Designing a nanobody against a bacterial JAB1/Mov34/MPN/PAD-1 ubiquitin protease

Target protease, possibly a single domain: MIIINQQQIQEIVRHSRDCLPNEGCGLLGGIWAGECKMVKKVYLMRNIDESPEHFSMDAREQFAAVADMRKNGWNLLGNFHSHPATPSRPSLEDVRLAFDPSLSYLILSLLQPDCPVLNSFLICSNDVKKEKMIHSEWVPYG

Starting nanobody: QVQLQESGGGLVQPGGSLRLSCAASGTTFGFILMGWYRQAPGKERELVASILLSRAPNYAESVEGRFTISRDNVKNTLYLQMNSLKPEDTAMYYCRDFQSDSWGQGTQVTVSS

The site includes a target helix bearing Q62, F63, V66 and R70, strand residues such as L76, and loops around F55 and F99, with acidic D49, E93 and D100 among them. All three nanobody binding loops, CDR1, CDR2 and CDR3, contact it. Numbering runs sequentially along each chain and follows no antibody scheme.

Every structure and binding verdict here comes from computation rather than experiment. Each trial mutates the template, the best design so far, and is compared with it.

Trial 1. What follows from S50→H and F98→W, when binder S50 grazes target F63 and binder F98 rests against it?

Prediction: The pair is predicted to impair binding. Both new rings pack on F63, and W98 retains a backbone hydrogen bond to target R70. The extra bulk may fit poorly, though neither mutation can be singled out.

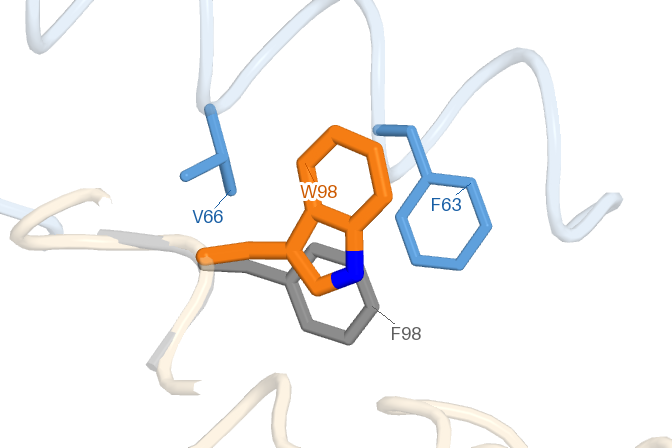
F98→W beside target F63 and V66, with the old side chain gray, the new one orange and target residues blue. Dashes in these pictures mark polar contacts in a single prediction; some don't hold up in repeat predictions, and the text doesn't count them.

Trial 2. Binder F29 touches target N75, while binder L53 lies against target L27 and L76. What do F29→L and L53→K do?

Prediction: They are predicted to impair binding severely, and no reliable pose emerges. Burying lysine's charge among leucines is one possible cause, but the CDR1 change could also contribute.

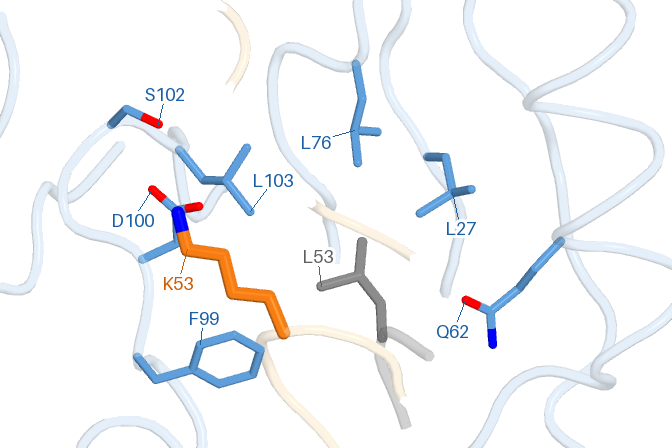
L53→K near target L27, L76 and D100, with the variant overlaid on the template's pose.

Trial 3. What about F98→M alone, replacing the CDR3 ring that meets target F63?

Prediction: This mutation is predicted to impair binding. M98 keeps the same partners, so the contacts offer no explanation. A flexible chain may simply match F63 less well than a rigid phenyl ring.

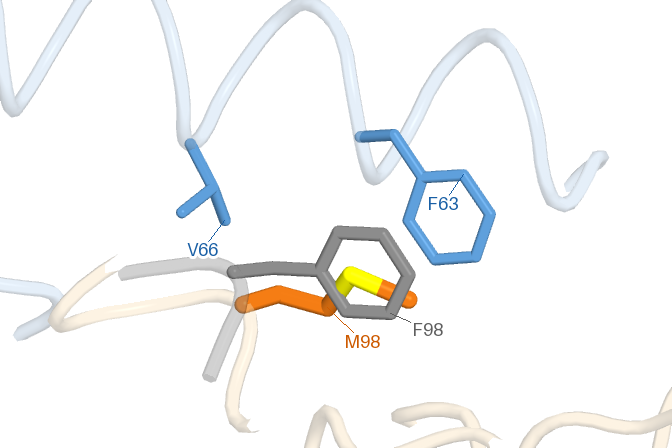
F98→M beside target F63 and V66.

Trial 4. Binder F29 packs on target N75, and binder S54 hydrogen-bonds to the backbone of target M57. How do F29→H and S54→G fare?

Prediction: Together they are predicted to improve binding, and both enter the template. H29 packs against and hydrogen-bonds to target W32, while its backbone bonds to target S102. G54 makes only glancing contact. Histidine's polar ring may anchor CDR1 and glycine may let CDR2 settle, but their shares are unknown.

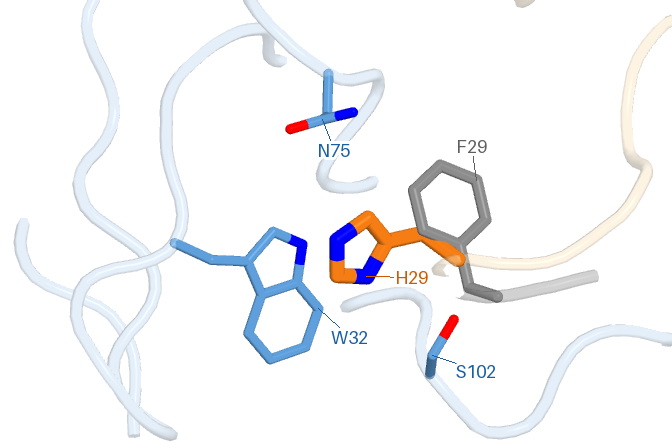
F29→H among target W32, N75 and S102.

Trial 5. What happens with L53→S and A56→R in CDR2? Binder L53 touches target L27, L76 and F99, and binder A56 just brushes target S56.

Prediction: The pair is predicted to improve binding and is carried forward. S53 hydrogen-bonds to target Y105 and the backbone of F99 and D100. R56 bonds to target H54 and forms salt bridges with D49 and E93, the original partners of binder R55, which now pairs with target D94. The loop appears to reseat itself with its polar groups better matched.

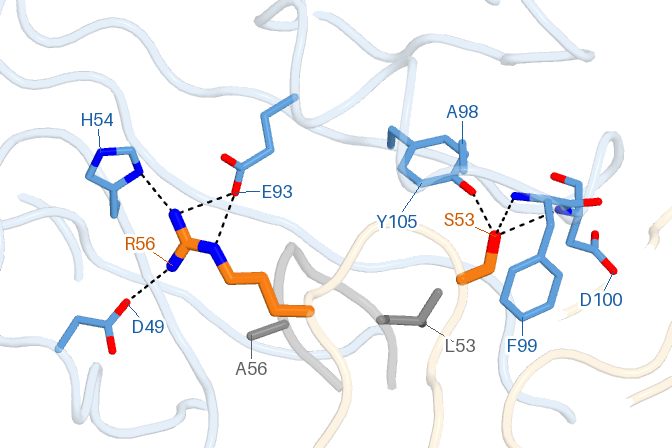
L53→S and A56→R with target D49, E93, F99 and Y105, the old binder overlaid on the new pose.

Trial 6. Binder L33 sits on target F63 and V66, and binder D101 lies against target R70. What is the effect of L33→E and D101→P?

Prediction: The combination is predicted to impair binding greatly, leaving no dependable pose. Glutamate probably suits the hydrophobic helix face poorly, and proline removes a charge near R70 while constraining CDR3. Either could be responsible.

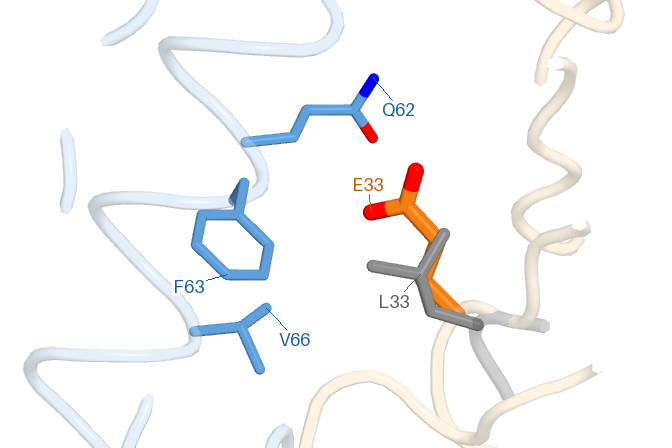
L33→E near target Q62, F63 and V66.

Trial 7. Binder R55 touches target F55 and M57, bonds to the F55 backbone and forms a salt bridge with target D94. What does R55→L do?

Prediction: It is predicted to improve binding greatly, and L55 joins the template. Leucine packs on target F55, M57, Q62 and N79, while binder L33 and L52 gain contact with Q62. A compact hydrophobic side chain apparently fills this space well enough to outweigh the lost salt bridge.

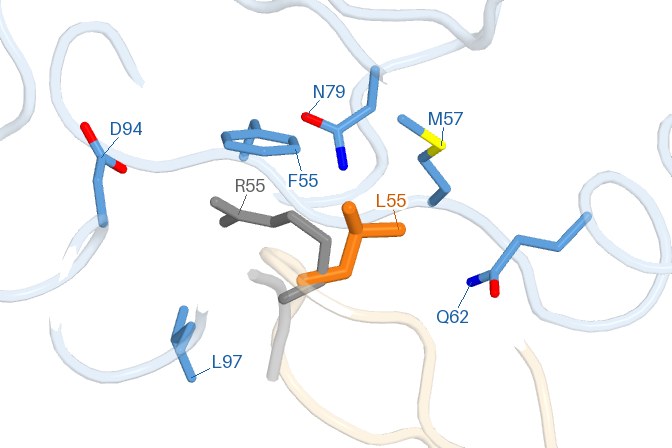
R55→L among target F55, M57, Q62, N79 and D94.

Trial 8. How do S53→E and L55→A compare with the template? Binder S53 bonds to target N79, F99, D100 and Y105, and binder L55 fills the space beside target M57.

Prediction: They are predicted to impair binding sharply. E53 keeps most of those bonds but loses N79, and A55 hardly reaches the target. Lost packing and a negative charge beside target D100 are both plausible costs.

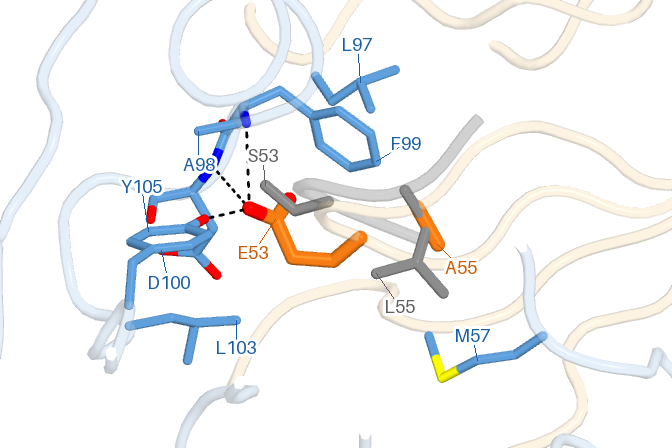
S53→E and L55→A near target M57, F99, D100 and Y105.

Trial 9. Binder I51 rests on target F99, and binder R56 pairs with target D49 and E93. What comes of I51→Y and R56→T?

Prediction: Binding is predicted to stay about the same, so the template stands. Y51 still meets F99 and adds a hydrogen bond to the backbone of target L97, while T56 gives up the salt bridges. A gain may offset a loss, or those bridges may contribute little.

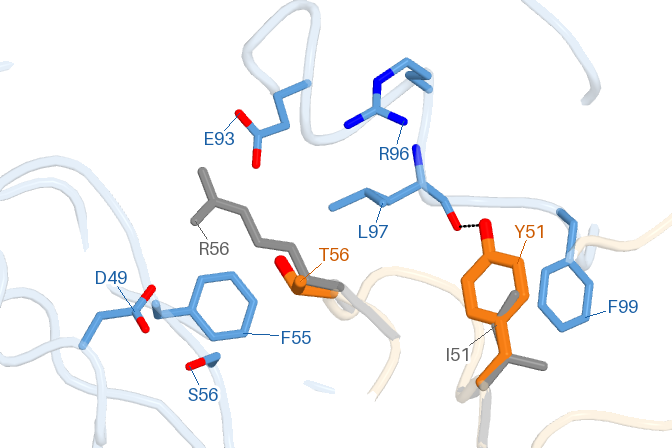
R56→T and I51→Y near target D49, E93, L97 and F99.

Trial 10. What does L33→A do, shortening the binder side chain that touches target Q62, F63 and V66?

Prediction: The mutation is predicted to impair binding. A33 has no lasting contact with the target, and binder L52 loses Q62. Leucine's reach onto this largely hydrophobic surface probably matters.

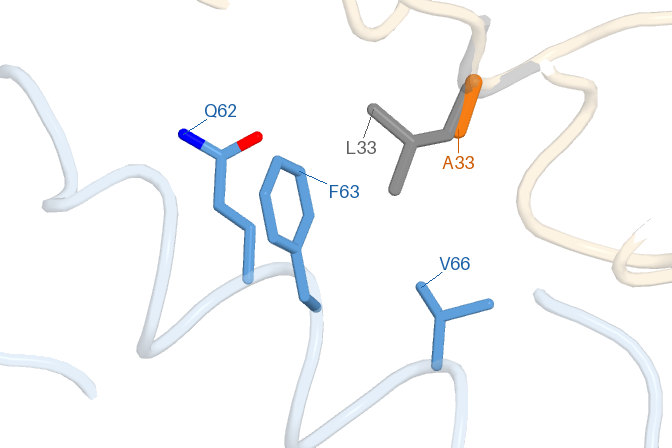
L33→A beside target Q62, F63 and V66.

Trial 11. Binder G30 only skims target D100. What happens with G30→K?

Prediction: Lysine here is predicted to impair binding. K30 hydrogen-bonds to target S102 but forms no salt bridge with D100. Binder H29 loses target W32 and binder I32 loses D100, suggesting that replacing glycine disturbs how CDR1 sits.

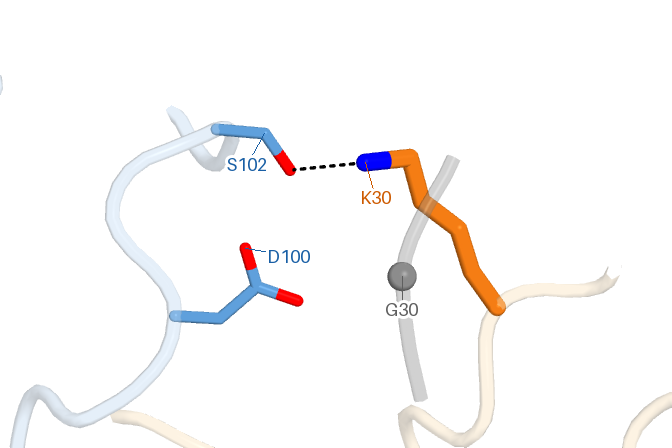
G30→K near target D100 and S102.

Trial 12. What follows from F98→E and S100→D, where binder F98 lies on target F63 and binder S100 grazes target R70?

Prediction: These mutations are predicted to impair binding. E98 remains against F63, D100 of the binder gains no salt bridge to R70, and binder Q99 loses its bond to the backbone of target W74. A carboxylate is probably a poor substitute for a ring beside F63.

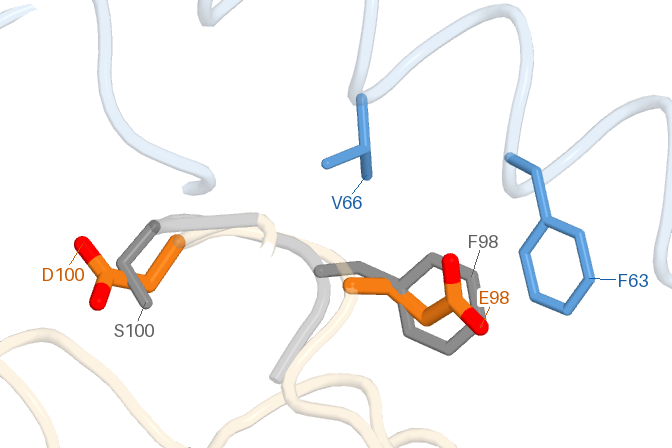
F98→E and S100→D, with target F63 and V66.

Trial 13. Binder I32 contacts target L76, D100 and L103, and binder S53 bonds to target Y105 and the neighboring loop. How do I32→F and S53→V fare?

Prediction: The pair is predicted to impair binding. F32 packs on target N75 and L76 instead, and V53 touches target F99, D100 and L103 without serine's hydrogen bonds. The missing hydroxyl, the larger ring or both may account for it.

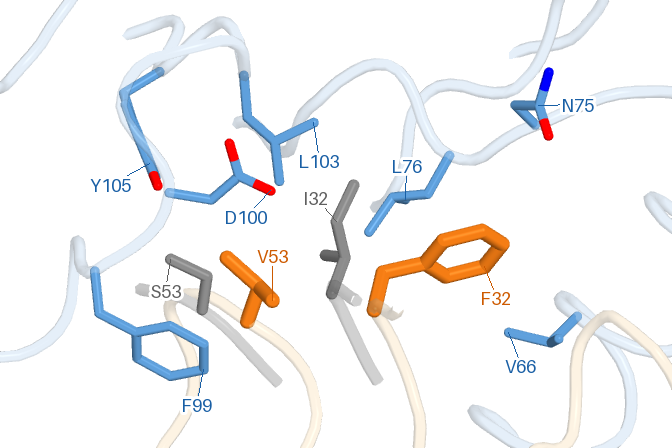
S53→V and I32→F near target N75, L76, F99 and Y105.

Trial 14. What is the effect of F31→Y and L33→R? Binder F31 brushes target F99 and D100, while binder L33 covers target F63 and V66.

Prediction: They are predicted to impair binding markedly, despite new contacts. Y31 packs on target D100 and P101, and R33 leaves the helix for a salt bridge with D100. Binder I32 loses L76, D100 and L103 of the target, so the charge pair likely comes at the expense of more useful packing.

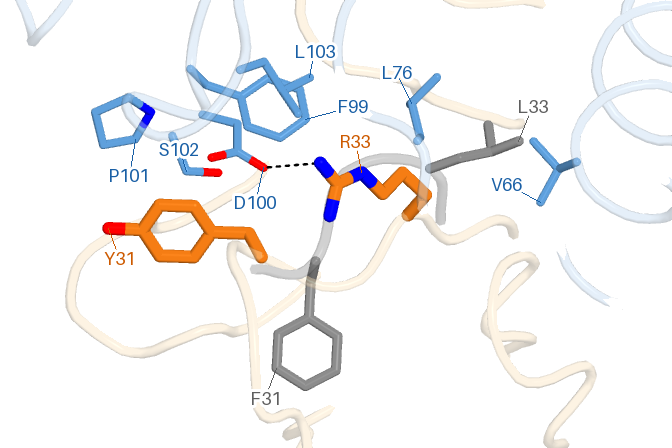
L33→R and F31→Y near target V66, L76, D100 and P101.

Trial 15. Binder S53 hydrogen-bonds around target F99 and Y105, and binder F98 meets target F63. What do S53→R and F98→Y do?

Prediction: Together they are predicted to impair binding severely. Y98 keeps the old partners, while R53 trades serine's bonds for a salt bridge with target D100. Binder H29 and I32 also lose contacts. Arginine may be too large here, although tyrosine's part is not isolated.

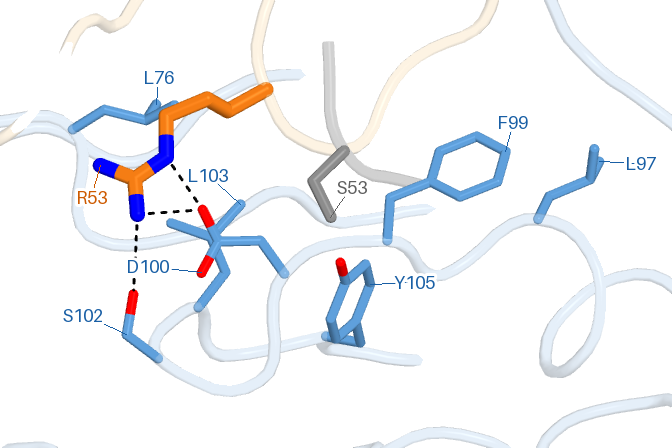
S53→R near target F99, D100, L103 and Y105.

Trial 16. What happens with S53→P and L55→F, when binder S53 bonds to target F99, D100 and Y105, and binder L55 packs on target F55 and M57?

Prediction: This pair is predicted to impair binding. P53 keeps a backbone bond to target N79 but cannot donate hydrogen bonds. F55 of the binder shifts toward target C25 and L27, and binder R56 loses its bridge to target D49. The larger ring and stiffer backbone may unseat CDR2.

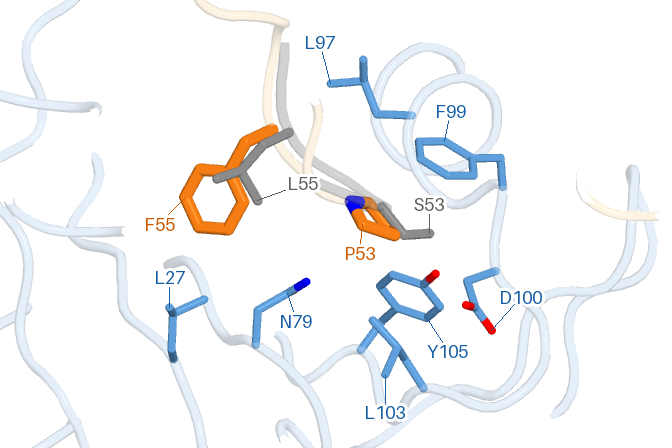
S53→P and L55→F near target L27, N79, F99 and Y105.

The best design comes from trial 7 and carries F29→H, L53→S, S54→G, R55→L and A56→R. It is predicted to bind far better than the starting nanobody, with a confidently modelled interface.

Final nanobody: QVQLQESGGGLVQPGGSLRLSCAASGTTHGFILMGWYRQAPGKERELVASILSGLRPNYAESVEGRFTISRDNVKNTLYLQMNSLKPEDTAMYYCRDFQSDSWGQGTQVTVSS

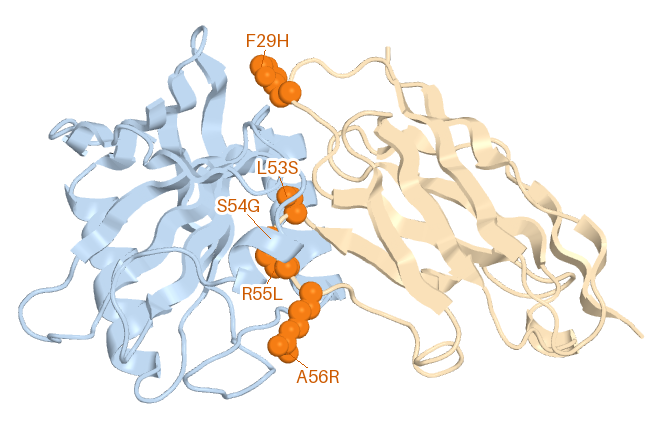
The final complex, with the target pale blue, the binder pale orange and side chains that differ from the start shown as orange spheres.

The predictions favor a close-fitting CDR2 flanked by hydrophobic packing. The clearest preferences, from single mutations, are for binder L55 beside target F55 and M57, binder L33 across target F63 and V66, binder F98 against target F63, and glycine at binder position 30.

Paired mutations give less certain support for a small hydrogen-bonding serine at binder position 53, glycine at 54, histidine at 29 facing target W32, and isoleucine at 32 against target L76 and L103. Binder R56 complements target D49 and E93, but threonine is tolerated there alongside binder Y51.

The predictions disfavor charged side chains at binder positions 33, 53 and 55, shrinking either leucine to alanine, and replacing F98. A new salt bridge to target D100 appears to be a poor trade when it displaces existing packing or hydrogen bonds.